# Side-chain changes in an antibody against a Prevotella pyrophosphokinase

The surface covered by the starting antibody Fv was a largely helical patch of mixed charged and hydrophobic side chains on 2-amino-4-hydroxy-6-hydroxymethyldihydropteridine pyrophosphokinase from Prevotella. Nothing was measured experimentally; all structures and binding effects are computational predictions.

Target sequence: MATLKQNASEQPKTNHPKTQQRMNKVIVAIGSNYDSRPRIEAAKKSLQRLIHNAGFTPEKETAPIGVSLPCANYTNLLAYGYTDISIDSLREHLKDIEKACGDKREERRKGKVAMDLDILLYGSSHHHDADWQRDYIKEMIHSIHHFLQDVNNIKQQ

Starting design: VH: EVQLVESGGGLVQPGGSLRLSCAASGFTFNSHRMNWVRQAPGKGLEWVANINNLIGIAYYVDSVRGRFTISRDNAKNSLYLQMNSLRAEDTAVYYCARSIKGYGGEGLRYLDYWGQGTLVTVSS VL: DIQMTQSPSTLSASVGDRVTITCRASQSIGDDLAWYQQKPRKAPKLLIYKASNLQSGVPSRFSGSGSGTEFTLTISSLQPDDFATYYCQQNDDGIYTFGGGTKVEIK

Structure prediction before any mutation:
Amino acid sequence: MATLKQNASEQPKTNHPKTQQRMNKVIVAIGSNYDSRPRIEAAKKSLQRLIHNAGFTPEKETAPIGVSLPCANYTNLLAYGYTDISIDSLREHLKDIEKACGDKREERRKGKVAMDLDILLYGSSHHHDADWQRDYIKEMIHSIHHFLQDVNNIKQQ
Amino acid sequence: EVQLVESGGGLVQPGGSLRLSCAASGFTFNSHRMNWVRQAPGKGLEWVANINNLIGIAYYVDSVRGRFTISRDNAKNSLYLQMNSLRAEDTAVYYCARSIKGYGGEGLRYLDYWGQGTLVTVSS
Amino acid sequence: DIQMTQSPSTLSASVGDRVTITCRASQSIGDDLAWYQQKPRKAPKLLIYKASNLQSGVPSRFSGSGSGTEFTLTISSLQPDDFATYYCQQNDDGIYTFGGGTKVEIK
């Protein structure tokens, strides 16, 4: 409820079999091609504080997409869980995590991506549609099939 | 009404330590990034540090990096600045300031409410 | 690093005058600029955000304009309550930078 009264949004409890919080499912793609081990560990720690019941897929190595500069392979994984903040607020927190992991504009021009965090799913909305078509994304999404089939999220939609 | 009340300022010797506190009320504290801004006597404003509202990631001006630590306790609606290895140039009034809660990230860049400040004097 | 240059450093004007204060960025910052008012021995107060938007409760005699590297704060008819120092401010990659300030003196 976004009204002139400016109260925090509050979802009434439903009369379904279980009481539910107002939470959205979220999937965040994590990628790094530069000194990725400590950076991914730092990102996971921050994501665990940001995303409720956070889970992570195994890592996958992929070749860089695009060809303009020589760069190292990416280490990729997904974070998944639940959030009670807006997508715009979530994006701003993800930007903070990227910067804390050493992501810098000048290094990106050299092909070094210290940390890249992209929202793939927020509630029922898919984002970064091209990424959903990539084989490694499909494989990682398949590995969390049980999360995607959780019926608890229906009452929050 | 939004209120920010700083405390913990005082006189300290060079090389000493001091911890500032800011008590917040009148708004949802854990929805706002929080800042310390300082002003040396007769000088302009200098931003010191910022802390994320949920995940605790912090940014610092270069002159204090490694010496100052910003932290927050969302359960107590409190912001802190631990200042170590203090120098004469750290002498200033220290303000607690709230970042705007906005959509699309634009509001995270501006400081819409400020406390009245607490004086830190670093002198032999 | 972005430097913010504010001019003039001091300005004397009479009640009723139109006052203009300038802030220049060393590189383009789009419209990511705010203006603050600070009265003697008081905390700063946000006046203008995103170059031209008035903060709630700020009198309409205040206005902001500009984009890129050049920005202005205008007081259309100076009032006695407007005696203060004014600061511009930008944010880049989570780092905040203030201009040096403009002290407005009312005769």

Residues are numbered sequentially along each chain, not by an antibody convention. Heavy-chain CDR-H2 initially lay across target R49, L50, I85, H93 and D96 to A100, while light-chain CDR-L3 met target K99 and R105.

## 1. Heavy-chain I100->M

The change I100->M, in CDR-H3, pushed predicted binding essentially nowhere. Neither side chain engaged the target steadily, which may explain the tolerance. The pose shifted and heavy-chain L54 lost its packing against target I85. The starting design was retained.

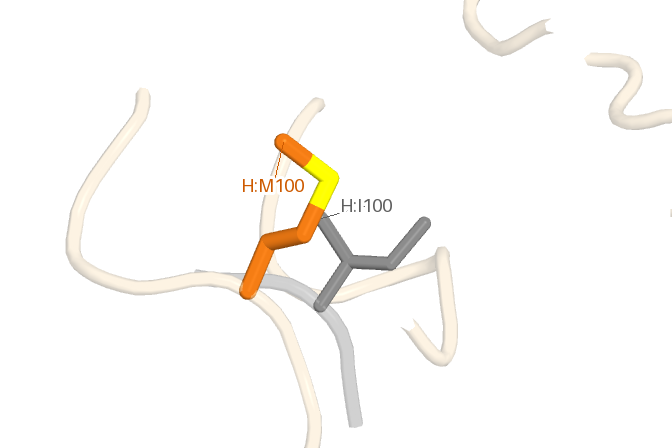
Heavy-chain I100->M, with the old side chain gray and the new one orange; target residues, blue in close-ups, are too distant to appear here. Only one of the repeated predictions is pictured each time, with dashes for its possible hydrogen bonds; the text counts only contacts that most of the models share.

## 2. Heavy-chain R33->K/N53->Q/L54->I

Combining R33->K in CDR-H1 with N53->Q/L54->I in CDR-H2 likely disfavored complex formation strongly. Heavy-chain K33 kept the salt bridge to target D96 but lost arginine's hydrogen bond to the target E92 backbone. Heavy-chain Q53 rested more fully against target H93, and heavy-chain I54 exchanged target I85 for L50. In the shifted pose, heavy-chain I55 no longer packed against target R49. Lysine's smaller hydrogen-bonding group may have contributed, but no change was isolated, and none was kept.

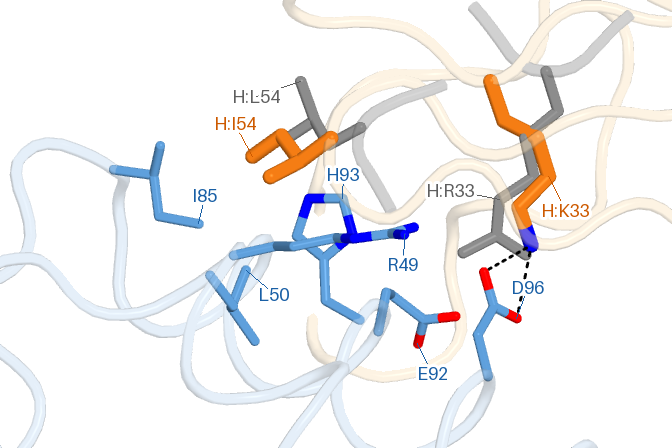
Heavy-chain L54->I and R33->K with target R49, L50, I85, E92, H93 and D96.

## 3. Heavy-chain N30->S/L54->R

In a word, the prediction for N30->S/L54->R was "better". Heavy-chain position 30, in CDR-H1, had no stable contact before or after. Heavy-chain L54 had lain against target I85 and H93; arginine lay against target L50 and H93 and formed a salt bridge with target D84. A long aliphatic stem ending in a positive charge plausibly suited a hydrophobic patch with an acidic rim, although the changes were not separated. This became the best design so far.

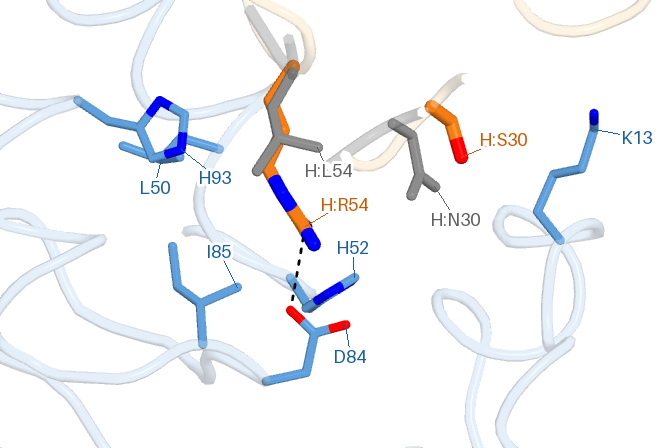
Heavy-chain L54->R and N30->S with target residues including L50, D84, I85 and H93.

## 4. Heavy-chain R33->H/I55->Y/E106->L

R33->H/I55->Y/E106->L, spread over all three heavy-chain CDRs, seemed to diminish predicted affinity greatly. No reliable pose emerged, so new contacts could not be assigned. Heavy-chain R33 had paired with target D96, and heavy-chain I55 had nestled among target R49, L50 and I97, its backbone hydrogen-bonded to R49. Heavy-chain E106 had no lasting contact. Shorter, mostly neutral histidine may have replaced arginine poorly, or tyrosine may have been too bulky. The variant was discarded.

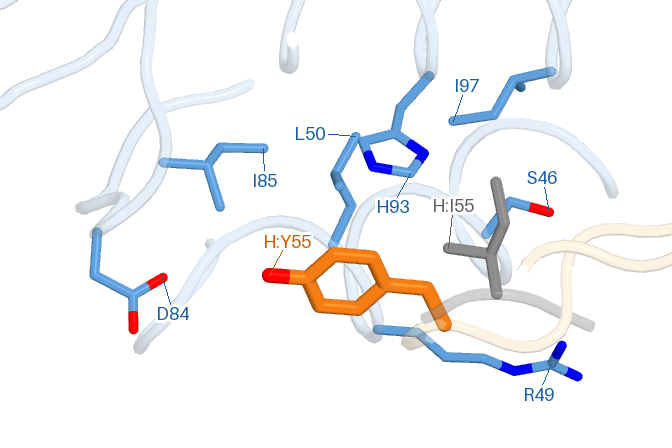
Heavy-chain I55->Y with target residues including R49, L50, H93 and I97.

## 5. Heavy-chain I55->W/Y59->H

The CDR-H2 pair I55->W/Y59->H was a large predicted loss for binding and was dropped. Again, the binder could not be placed with confidence. Heavy-chain Y59 had hydrogen-bonded to target D96 and lain against D96 and K99, a reach that histidine may have lacked. Both variants with an aromatic at heavy-chain position 55 fared badly, suggesting limited room, though each carried other changes.

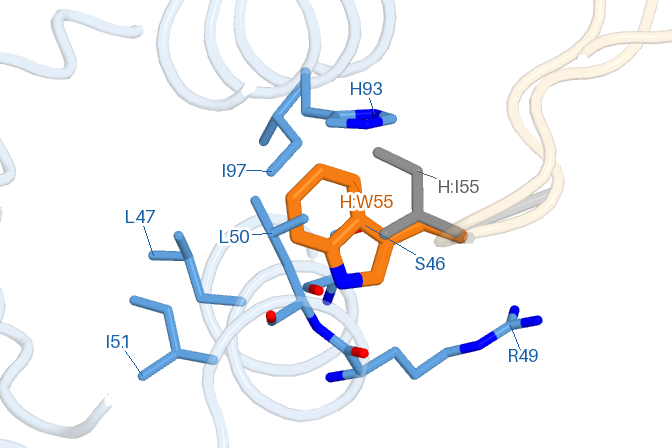
Heavy-chain I55->W laid onto the earlier design's pose, with target residues including R49, L50 and I97.

## 6. Heavy-chain N53->I/E106->N/R109->K

After N53->I/E106->N/R109->K, the modelled interface was plausibly less stable. In the best design so far, heavy-chain R109 in CDR-H3 formed salt bridges with target E92 and D96, and heavy-chain N53 grazed target H93. None of the new side chains held a steady contact. As the pose shifted, light-chain D93 lost its salt bridge to target R105, while heavy-chain R54 gained a hydrogen bond to the target L50 backbone and heavy-chain Y103 met target D88. The lost charge pairs may have outweighed these gains. The changes were not kept.

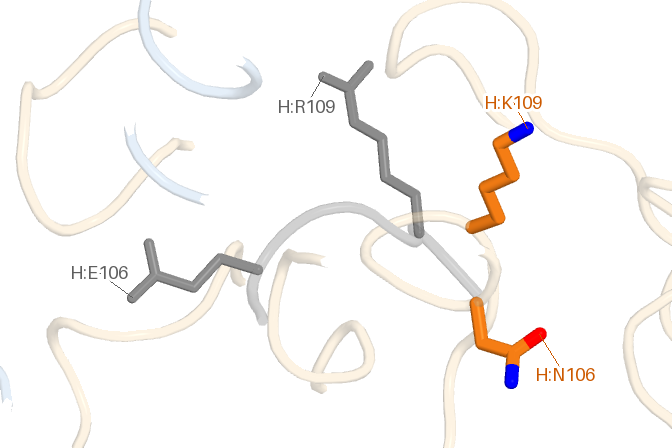
Heavy-chain R109->K and E106->N, with the old binder laid onto the new pose and no target residue near enough to draw.

## 7. Heavy-chain N52->Y/I57->K

N52->Y/I57->K, both in CDR-H2, pushed predicted binding sharply downward and yielded no dependable pose. Heavy-chain N52 had hydrogen-bonded to target H93 and D96, and heavy-chain I57 had covered target D96, I97 and A100. Replacing a compact amide with a ring, or placing a charge against a partly hydrophobic surface, could each have been responsible. Neither change was retained.

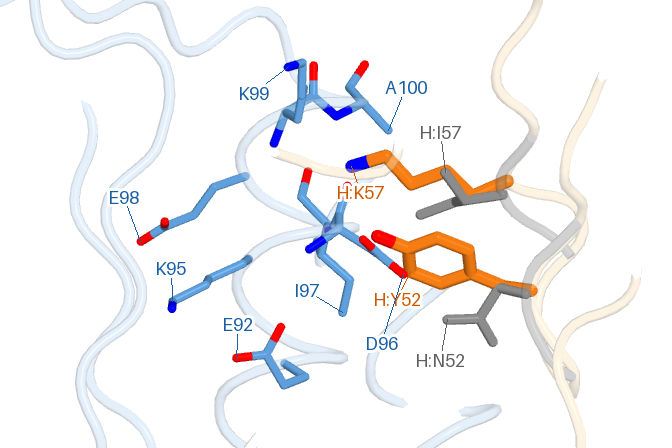
Heavy-chain I57->K and N52->Y laid onto the earlier design's pose, with target residues including D96, I97, K99 and A100.

## 8. Heavy-chain Y103->N

Y103->N, in CDR-H3, likely left complex formation about as it was. Neither residue made a persistent contact, so the ring appeared dispensable. A shift in pose brought heavy-chain E106 against target S89 without evident benefit, and tyrosine stayed.

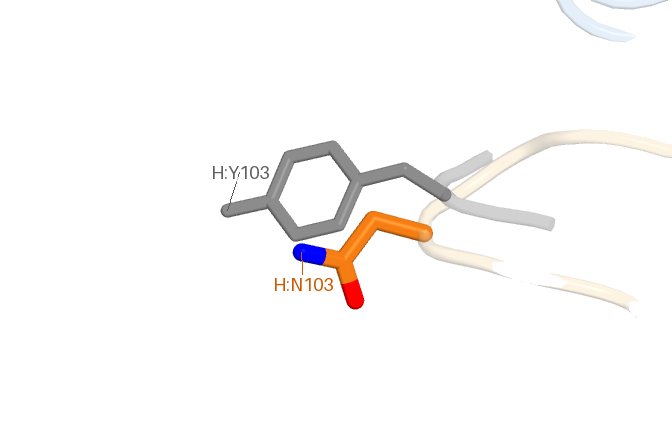
Heavy-chain Y103->N, with no target residue within drawing range.

## 9. Heavy-chain N52->Y/Y103->V/G105->S

The computed verdict on N52->Y/Y103->V/G105->S was "far worse", and no trustworthy pose was found. In CDR-H3, heavy-chain Y103 had been unengaged and G105 had only brushed target S89. Suspicion fell on removing the heavy-chain N52 amide that bonded to target H93 and D96, as in variant 7, though losing a flexible glycine might also have mattered. The variant was set aside.

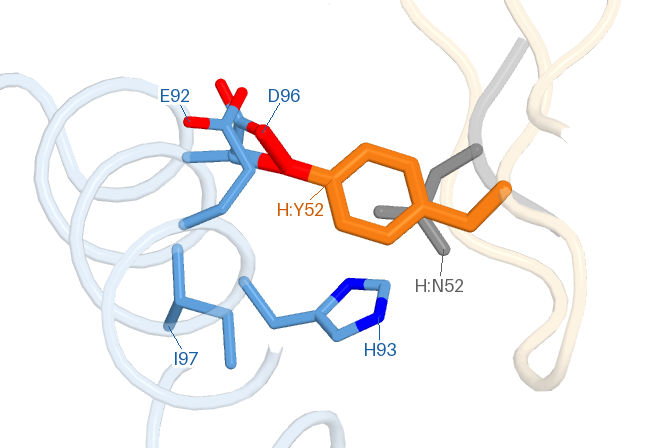
Heavy-chain N52->Y with target E92, H93, D96 and I97.

## 10. Heavy-chain N53->S

The single CDR-H2 change N53->S seemed to enhance predicted affinity. Where asparagine had merely skimmed target H93, serine formed a hydrogen bond. In the shifted pose, heavy-chain N52 traded its hydrogen bond to that histidine for packing, heavy-chain I55 also settled against it, and the heavy-chain R54 backbone bonded to it. The smaller side chain apparently let the loop close around target H93, even though heavy-chain R109 lost its salt bridge to target D96. The change was carried forward.

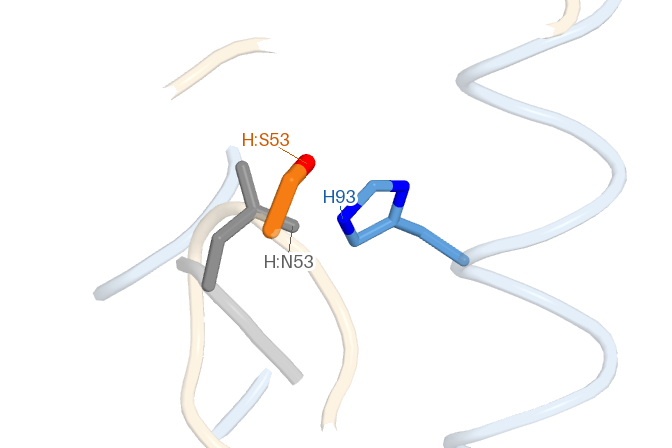
Heavy-chain N53->S with target H93.

## 11. Heavy-chain N52->Y

On its own, N52->Y amounted to a large loss for predicted binding and was rejected. Heavy-chain N52 had rested on target H93 and hydrogen-bonded to target D96; with tyrosine, no credible pose remained. The ring probably did not fit this polar site, which could also have been enough to explain variants 7 and 9.

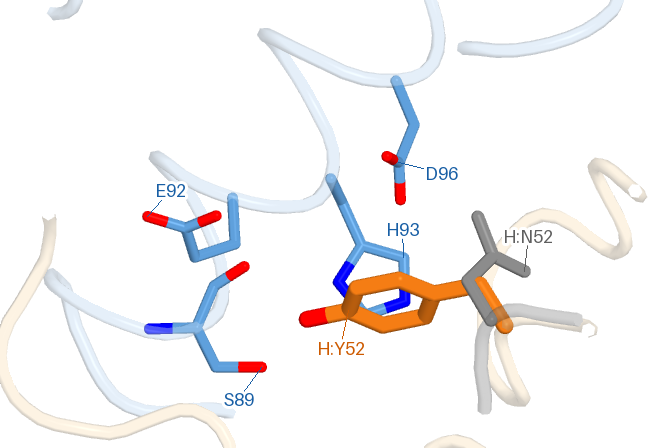
Heavy-chain N52->Y laid onto the earlier design's pose, with target S89, E92, H93 and D96.

## 12. Heavy-chain S53->Q/R54->I/L108->I

With S53->Q/R54->I/L108->I, the predicted interface was plausibly much less stable. Heavy-chain Q53 gave up serine's hydrogen bond to target H93. Heavy-chain I54 lost the salt bridge to target D84, though it lay against target L50 and H93 and its backbone bonded to target R49. Heavy-chain I108, in CDR-H3, met target E92 as leucine had. The pose shifted, moving heavy-chain I55 packing from target R49 to S46. Variant 2 shared the glutamine and isoleucine at heavy-chain 53 and 54, suggesting that this pair suited the site poorly. Nothing was kept.

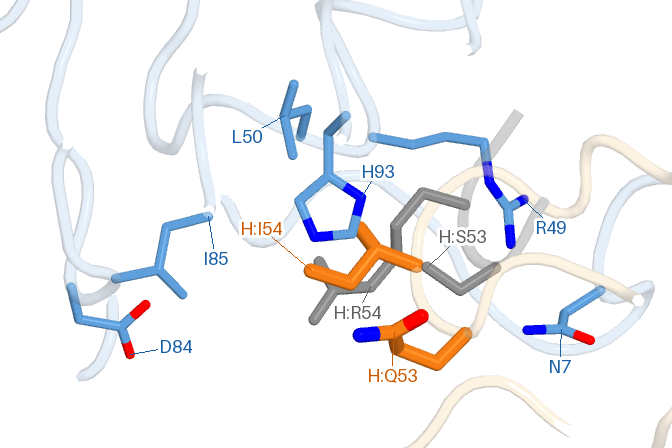
Heavy-chain R54->I and S53->Q with target residues including R49, L50, D84, I85 and H93.

## 13. Heavy-chain R33->D/Y59->W and light-chain D93->Y

Heavy-chain R33->D/Y59->W together with light-chain D93->Y, in CDR-L3, drove predicted binding steeply down. The binder adopted a different pose, with heavy-chain D33 placing a like charge beside target D96, formerly a salt-bridge partner. Heavy-chain W59 lay against target K99 and A100 without tyrosine's hydrogen bond to D96. Light-chain Y93 touched target K95 and K99 but could not replace the salt bridges to K99 and R105. Broken charge complementarity was a likely cause, and the variant was dropped.

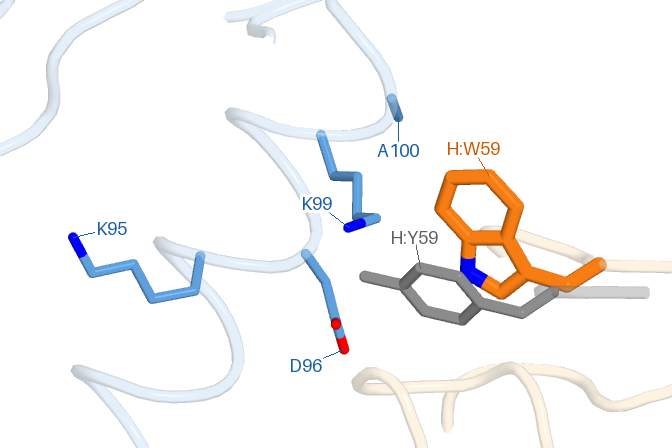
Heavy-chain Y59->W with target K95, D96, K99 and A100.

## 14. Heavy-chain Y59->W/Y103->L

Y59->W/Y103->L likely disfavored complex formation and was not adopted. In a different pose, heavy-chain W59 lay against target D96 but lost the hydrogen bond to it and the packing against target K99. Heavy-chain L103 lost tyrosine's glancing contact with target D88. Since position 103 had tolerated asparagine, the missing hydroxyl at position 59 was the more probable cause.

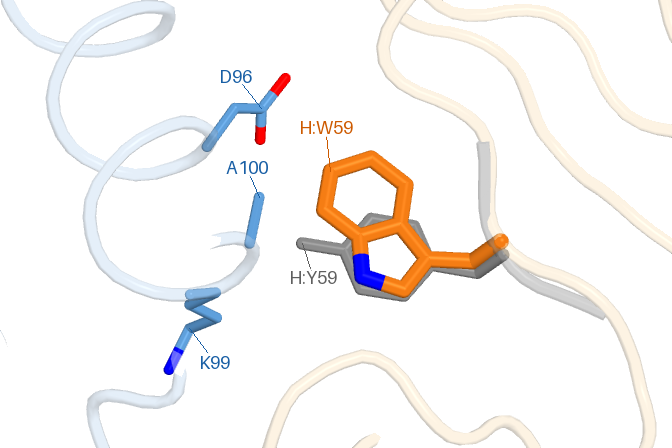
Heavy-chain Y59->W, with the old binder laid onto the new pose, beside target D96, K99 and A100.

## 15. Heavy-chain K101->L/G102->S/R109->W

The CDR-H3 changes K101->L/G102->S/R109->W were, in a word, "better" by prediction, and all were kept. Heavy-chain G102 had scarcely reached target D88; serine packed against target D88 and E92 and hydrogen-bonded to E92. Heavy-chain R109 had by now no steady contact, whereas tryptophan rested on target E92, which heavy-chain L108 left as the pose shifted. Heavy-chain position 101 stayed unengaged. A hydroxyl for the carboxylate and a ring for the glutamate's stem plausibly helped, but their contributions were not separated.

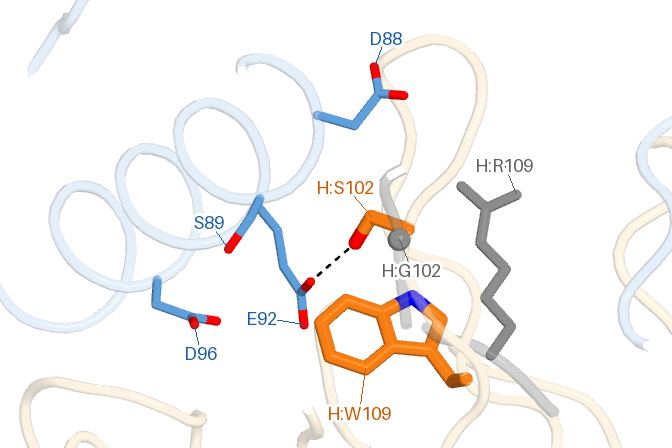
Heavy-chain G102->S and R109->W, with the old binder laid onto the new pose, beside target D88, S89, E92 and D96.

## The final design and the target's preferences

Variant 15 was the best overall, carrying heavy-chain N30->S/N53->S/L54->R/K101->L/G102->S/R109->W. Its predicted binding was far better than that of the starting design, and its interface was modelled with confidence.

Final design: VH: EVQLVESGGGLVQPGGSLRLSCAASGFTFSSHRMNWVRQAPGKGLEWVANINSRIGIAYYVDSVRGRFTISRDNAKNSLYLQMNSLRAEDTAVYYCARSILSYGGEGLWYLDYWGQGTLVTVSS VL: DIQMTQSPSTLSASVGDRVTITCRASQSIGDDLAWYQQKPRKAPKLLIYKASNLQSGVPSRFSGSGSGTEFTLTISSLQPDDFATYYCQQNDDGIYTFGGGTKVEIK

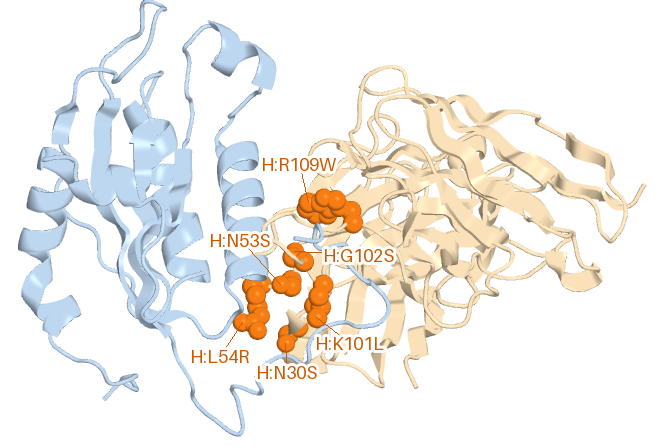
The final complex, with the target pale blue, the binder pale orange and side chains differing from the start as orange spheres.

The predictions favored compact polar residues around target H93 and D96, namely heavy-chain N52 and S53, the only positions where single changes clearly altered the outcome. Evidence from combined changes favored heavy-chain R33 against target E92 and D96, R54 reaching target D84, and the Y59 hydroxyl at target D96. Aliphatic heavy-chain I55 and I57 covered the surface around target L50, I97 and A100. Heavy-chain S102 and W109 engaged target E92, the heavy-chain G104 and G105 backbones bonded to target D88, and acidic light-chain D92 and D93 matched the basic patch of target K99 and R105.

The predictions argued most clearly against tyrosine at heavy-chain 52. More tentatively, they disfavored aromatics at heavy-chain 55, glutamine with isoleucine at 53 and 54, replacement of heavy-chain R33 or Y59, and removal of the light-chain D93 charge.